# Fitting a nanobody to a TetR family regulator

A protein surface that mixes greasy side chains with charged ones poses an awkward problem: a binder has to cover the nonpolar patches without stranding the polar groups between them. This largely helical site, on a TetR family transcriptional regulator from Actinomyces, set leucines and aromatic rings among arginines.

Target sequence: MERDEIIESIVSEYDLEAGFIGQLRMRRFDRAGARRISDAIRRISPEGDVFDIRMARHLYAIPILAYWQRERLPSGEQCDLDEFVDRLFEVCVHALGAP

Starting nanobody: QVQLVESGGGLVQAGGSLRLSCAASGFTSIFNITRWYRQAPGKEREWVAAIISVGDSTYYADSVKGRFTISRDNAKNTVYLQMNSLKPEDTAVYYCNVILFYPGGDDEEYWGQGTQVTVSA

A model of the two together, with the target as the first chain:
Amino acid sequence: MERDEIIESIVSEYDLEAGFIGQLRMRRFDRAGARRISDAIRRISPEGDVFDIRMARHLYAIPILAYWQRERLPSGEQCDLDEFVDRLFEVCVHALGAP
Amino acid sequence: QVQLVESGGGLVQAGGSLRLSCAASGFTSIFNITRWYRQAPGKEREWVAAIISVGDSTYYADSVKGRFTISRDNAKNTVYLQMNSLKPEDTAVYYCNVILFYPGGDDEEYWGQGTQVTVSA
């Protein structure tokens, strides 16, 4: 099922050497990683009203973890991170619907 | 004070199993990543497995996929590494590592003292 592939792709971004979250800890905004996350979320297609709670937990954890790193990034990349968080919410609305 | 204590190492024959434990104390972070690393004599330390507090998601190095399983018992604040189908090349000192995430990006990293695993042919 494509759902397992989406989760695996997102989980790989927690890799502390190669993943988006790991790069933030190194004070670098990984634009390629941000795109991988956004693209993975765009592939979400809930079946009826059923949604995988593991996916839901990653959907709220990633922007929180990213935002927690914001003040440690160079100022130019802080804007990139803000744009990523804004885009992530937009992608989530398209995938899951507006609250 | 944060402490990580590994246990469960020992001597086992090839094909056997061991379960390592990493008991953690002194922290309350809900966002964390616990990892197992290993270091064989004369080699660099290498990553083995990780468990992410978010969703208890796990991921593994290719060399151990299908043989090792990482898991967590939140009631005991302990992470386990179940090692099955052990091979002589799994012989190493195994280390527990945790990354704790906090608001403001003041994350912390801690290491345990290590536990020896020896797999005889």

Nothing was measured at the bench: all structures were computed, and each outcome reflected a model's assessment of the interface. Every round altered the parent, meaning the best design so far. Replacements always refer to the nanobody, and numbering runs sequentially along each chain rather than following an antibody scheme.

## Round 1: Gly105Arg

The backbone of Gly105, in CDR3, hydrogen-bonded to the target's Trp68 and Arg72. With arginine there, the design came out far behind in the prediction. No reliable pose emerged, but a bulky cation plausibly suited neither the close backbone approach nor the nearby positive charge.

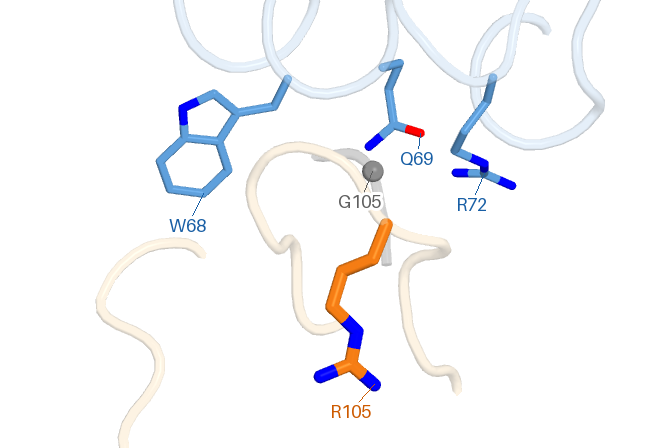
Gly105Arg beside target Trp68, Gln69 and Arg72, with the old side chain gray, the new one orange and target residues blue. Dashes in these pictures mark polar contacts in a single prediction; some don't hold up in repeat predictions, and the text doesn't count them.

## Round 2: Pro103Ser

Pro103, also in CDR3, rested against the target's Trp68. The serine variant underperformed in silico and could not be placed confidently. Proline's ring may have supplied both nonpolar surface and loop stiffness.

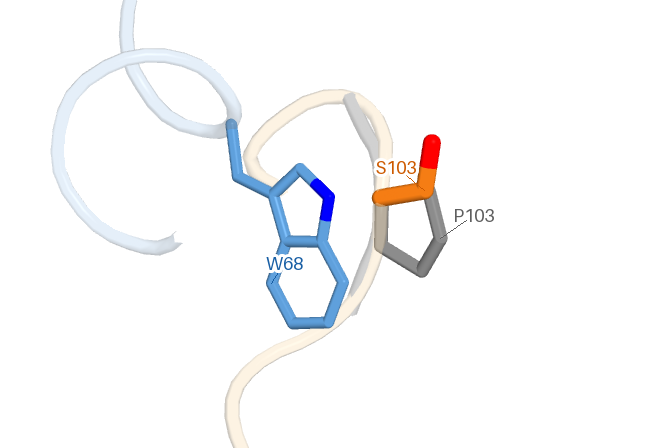
Pro103Ser with target Trp68.

## Round 3: Asp106Gly

Asp106 formed a salt bridge with target Arg72. Removing its side chain put the design behind in the prediction. Glycine only grazed the target, while the binder's Asp107 paired with Arg72 and its Glu109 with target Arg25. These substitute pairings apparently did not make up the loss.

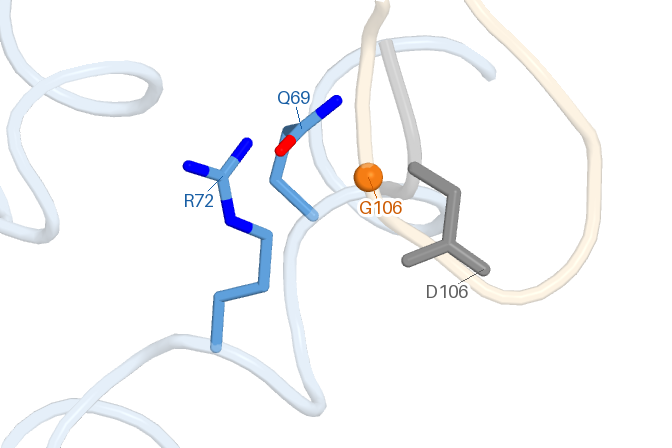
Asp106Gly with target Gln69 and Arg72.

## Round 4: Gly104Trp

Gly104 lay at the edge of contact with target Trp68 and Arg72. Tryptophan underperformed badly in silico, leaving no dependable pose. The turn may have needed glycine's backbone freedom, or lacked room for an indole.

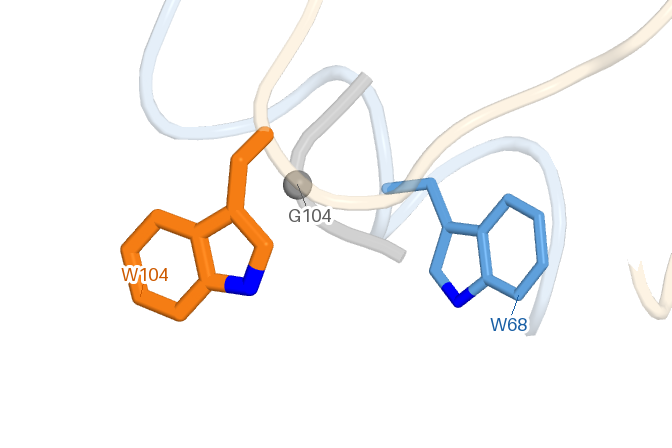
Gly104Trp with target Trp68.

## Round 5: Pro103Val

Valine was next to replace the proline lying against target Trp68. It came out far behind in the prediction, with its placement uncertain. Since valine is nonpolar too, proline's shape probably mattered more than greasiness alone.

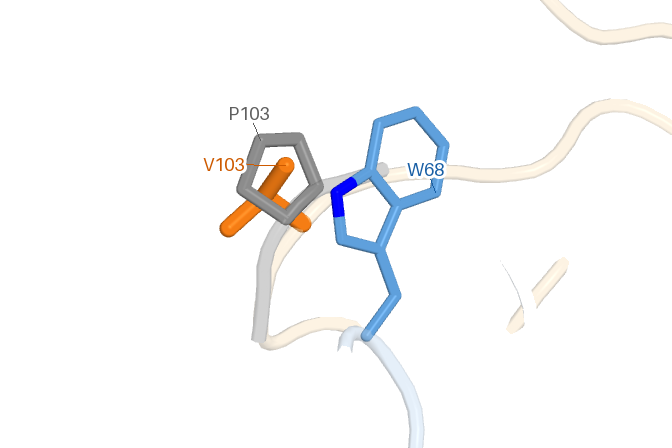
Pro103Val with target Trp68.

## Round 6: Ile52Val

In CDR2, Ile52 leaned on target Tyr14. Shortening it by one carbon gave a design that underperformed in silico. Without a trustworthy pose, lost reach toward the ring was only a guess at the cause.

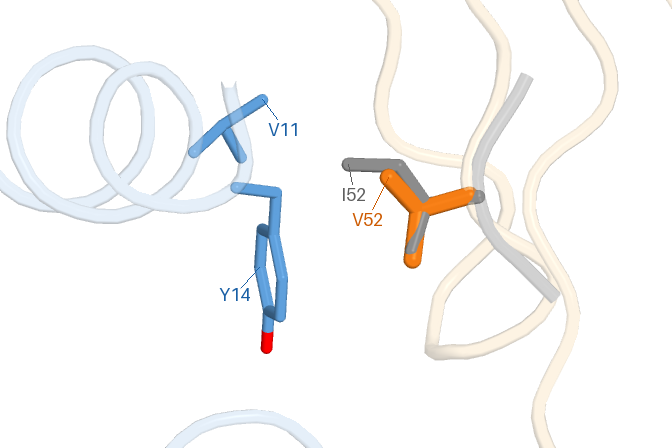
Ile52Val with target Val11 and Tyr14.

## Round 7: Phe101Trp

Phe101 of CDR3 nestled among the target's Ile21, Arg25, Leu65 and Trp68. The prediction placed tryptophan far behind, and no convincing complex formed. The larger ring may have overfilled a space that suited phenylalanine.

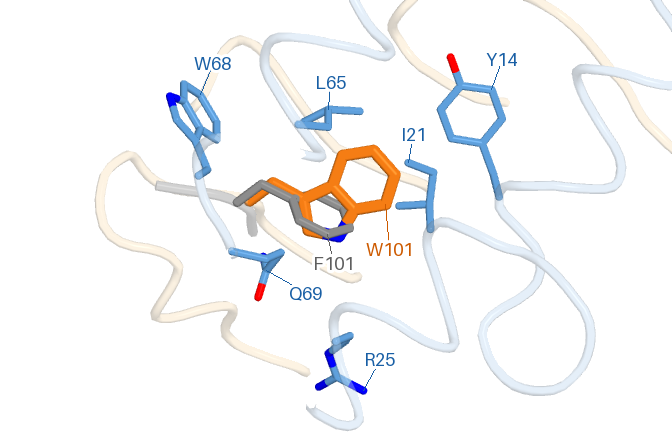
Phe101Trp with target Tyr14, Ile21, Arg25, Leu65, Trp68 and Gln69.

## Round 8: Ile99Tyr

Ile99, early in CDR3, touched target Leu16 and Arg25. Tyrosine outperformed it in silico, and this design became the parent. The ring kept both partners, and the binder's Ile33 and Phe101 now reached Leu16 too. Fuller burial of that leucine seemingly outweighed the loss of Arg25's contact with Phe101 and its salt bridge with binder Asp107.

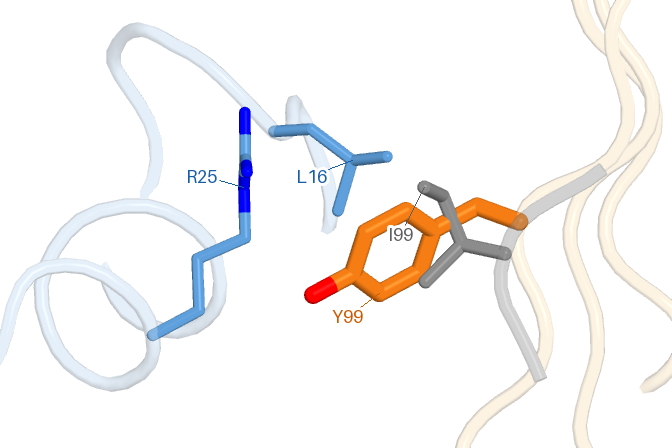
Ile99Tyr with target Leu16 and Arg25.

## Round 9: Asp107Thr

In the new parent, Asp107 hydrogen-bonded to target Gln69. Threonine came out far behind in the prediction. It scarcely reached Gln69, which bonded to the binder's Gly105 backbone instead, and Phe101 slipped off target Leu16. The carboxylate may have helped position the whole loop.

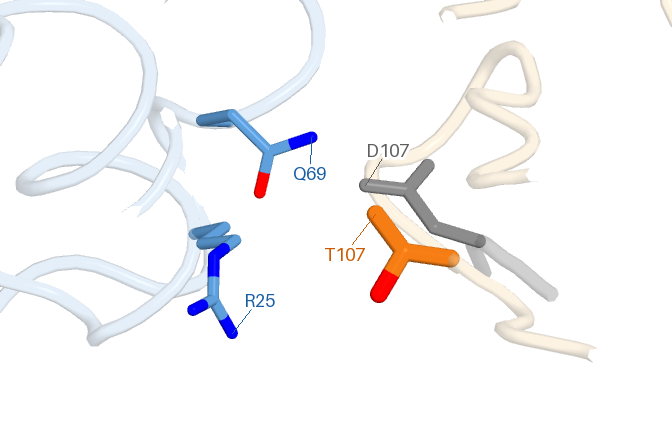
Asp107Thr with target Arg25 and Gln69.

## Round 10: Pro103Ser

Serine again replaced the proline against target Trp68, this time alongside Tyr99. The design underperformed its parent in silico. Serine still touched Trp68, but Phe101 lost target Leu16, consistent with proline shaping the loop for its neighbours.

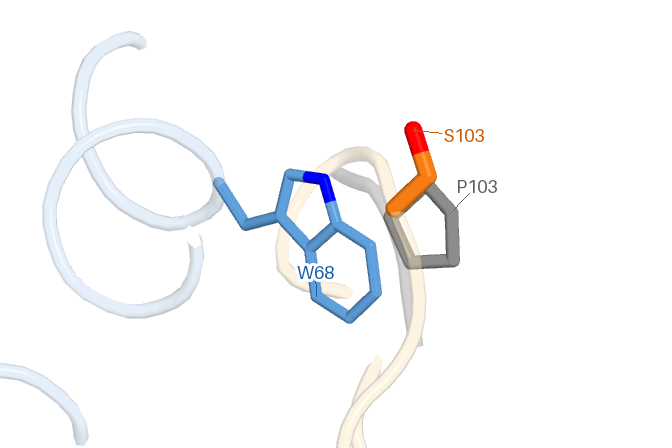
Pro103Ser with target Trp68.

## Round 11: Ser57Trp

Ser57 in CDR2 touched target Val11 and hydrogen-bonded to target His58. The tryptophan version came out behind in the prediction. It kept those interactions and added the target's Ile7 and Arg54, while binder Ile52 gained Val11. Across the interface, however, Phe101 lost target Leu16, so the extra bulk may have shifted the nanobody's seating.

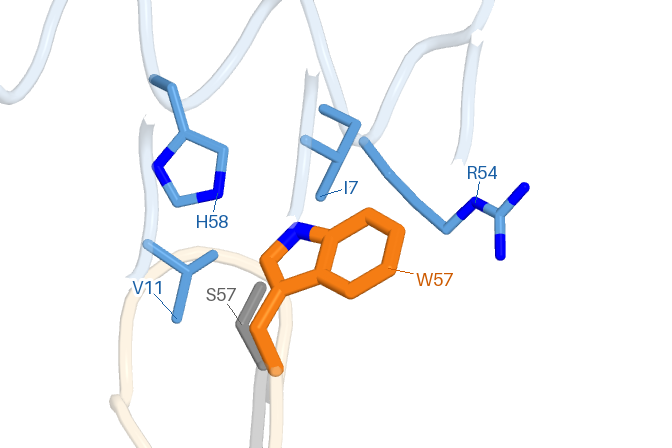
Ser57Trp with target Ile7, Val11, Arg54 and His58.

## Round 12: Phe101Met

Phe101 now contacted the target's Leu16, Ile21, Leu65 and Trp68. Methionine underperformed in silico. It held only Leu65, and Phe31 of CDR1 lost target Ile64. A slim, flexible chain apparently underfilled the space that tryptophan may have crowded.

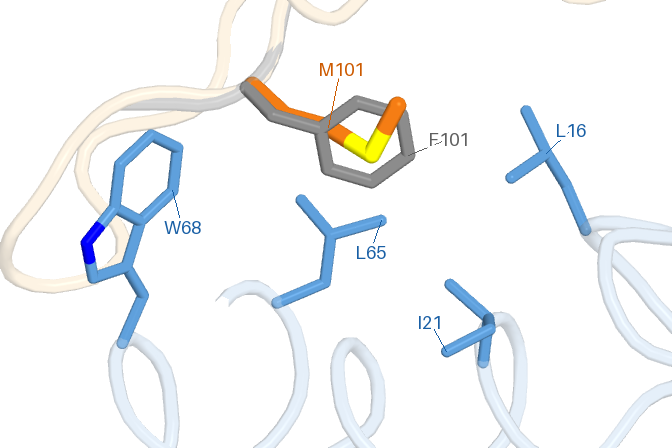
Phe101Met with target Leu16, Ile21, Leu65 and Trp68.

## Round 13: Gly55Ser, Thr58Ser and Tyr102Phe

All three original residues were peripheral: in CDR2, Gly55 brushed target Arg57 and Thr58 brushed target Val11, while CDR3's Tyr102 skimmed target Trp68. The combination came out ahead in the prediction and was carried forward.

Ser55 settled against target Arg54 and His58, hydrogen-bonding to the histidine as binder Ser57 stopped doing so. Ser58 made no lasting contact, and Phe102 stayed marginal. Elsewhere, Phe31 gained target Tyr60, Ile52 gained target Val11, and Val54 gained target Tyr14. Snugger packing was a plausible explanation, but no single replacement could be credited.

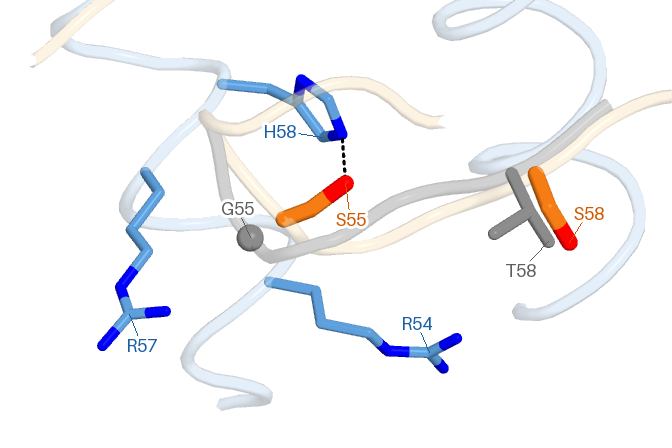
Gly55Ser and Thr58Ser with target Arg54, Arg57 and His58.

## Round 14: Phe101Met, Phe102His and Gly105Pro

Phe101 filled its nonpolar pocket, Phe102 grazed target Trp68, and Gly105 made backbone hydrogen bonds to Trp68 and target Arg72. Replacing them together left the design far behind in the prediction.

Met101 kept only target Leu65, and His102 remained peripheral. Pro105, which has no backbone NH, lost glycine's bonds, and binder Gly104 lost its own backbone bond to Trp68. New salt bridges to the target's Arg25 and Arg72 evidently did not compensate. Methionine had already been costly alone, but each replacement's share was unclear.

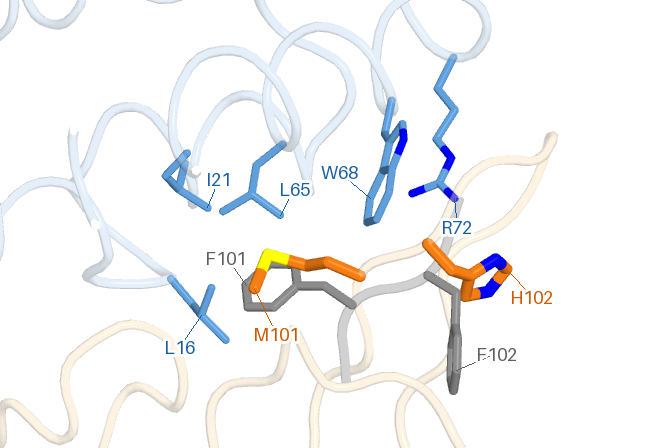
Phe101Met and Phe102His with target Leu16, Ile21, Leu65, Trp68 and Arg72.

## Round 15: Ser55Asp

Ser55 lay against target Arg54 and His58, with a hydrogen bond to the latter. Aspartate outperformed it in silico, giving a new parent. The contacts were unchanged and so did not explain the gain. A negative charge near the target's Arg54 and Arg57 may have helped, though no salt bridge appeared.

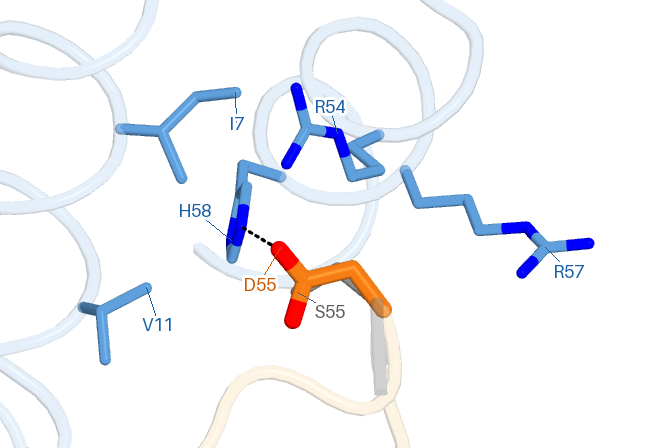
Ser55Asp with target Ile7, Val11, Arg54, Arg57 and His58.

## Round 16: Ile33Asp, Phe102His and Gly105Ile

Ile33 in CDR1 covered target Tyr14 and Leu16, Phe102 skirted target Trp68, and Gly105 bonded to Trp68 and target Arg72. This trio underperformed severely in silico.

Asp33 hardly met Tyr14, His102 stayed marginal, and Ile105 lost the backbone bonds. Binder Tyr99 also let go of Leu16, although new salt bridges formed with target Arg27 and Arg72. Placing charge on a greasy patch and crowding the turn were both plausible causes, but their effects could not be separated.

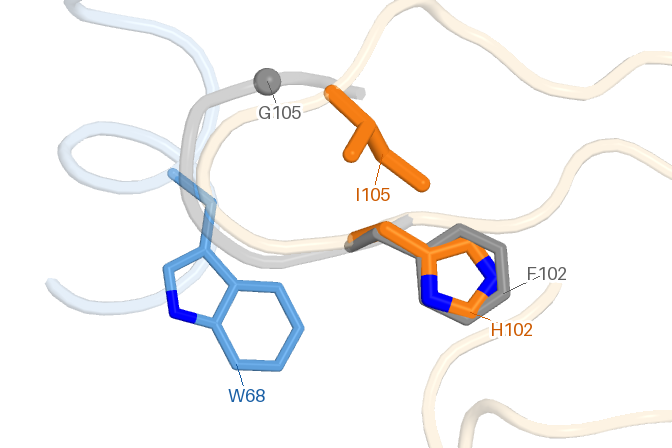
Gly105Ile and Phe102His with target Trp68, the old binder laid onto the new pose.

## The final design

The best design came from round 15 and carried Gly55Asp, Thr58Ser, Ile99Tyr and Tyr102Phe. It came out far ahead of the starting nanobody in the prediction, with a confidently modelled interface.

Final sequence: QVQLVESGGGLVQAGGSLRLSCAASGFTSIFNITRWYRQAPGKEREWVAAIISVDDSSYYADSVKGRFTISRDNAKNTVYLQMNSLKPEDTAVYYCNVYLFFPGGDDEEYWGQGTQVTVSA

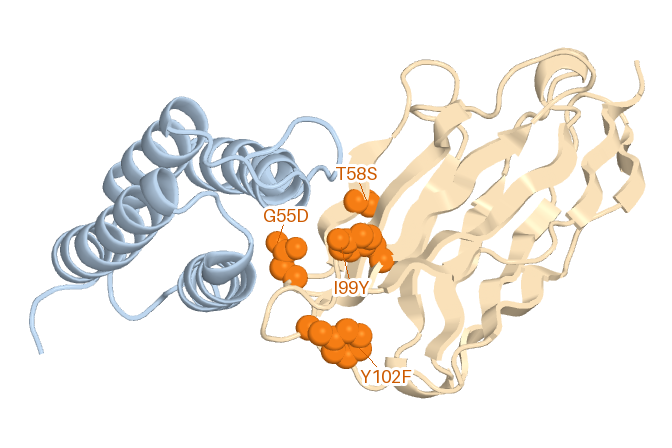
The final complex, with the target pale blue, the binder pale orange and side chains that differ from the start as orange spheres.

## What this target wants

The predictions favored a closely fitted nonpolar core. Binder Phe31 and Phe101 covered the target's Leu65 and Trp68, with phenylalanine preferred at 101 over both tryptophan and methionine. Tyrosine at 99 joined Ile33 and Phe101 around target Leu16, while Ile52 and Val54 covered target Tyr14.

In CDR3, the predictions favored keeping Pro103, Gly104 and Gly105, which brought the backbone up against target Trp68. Around the rim they favored aspartates: at 55 by target His58, at 106 for target Arg72, and at 107 for target Gln69.

The changes to avoid, by the same computed evidence, were bulk at binder positions 57, 104 and 105, loss of the proline, a shorter side chain at 52, and removal of the carboxylates at 106 and 107. Extra contacts or salt bridges did not rescue designs that disturbed the core packing or the CDR3 turn.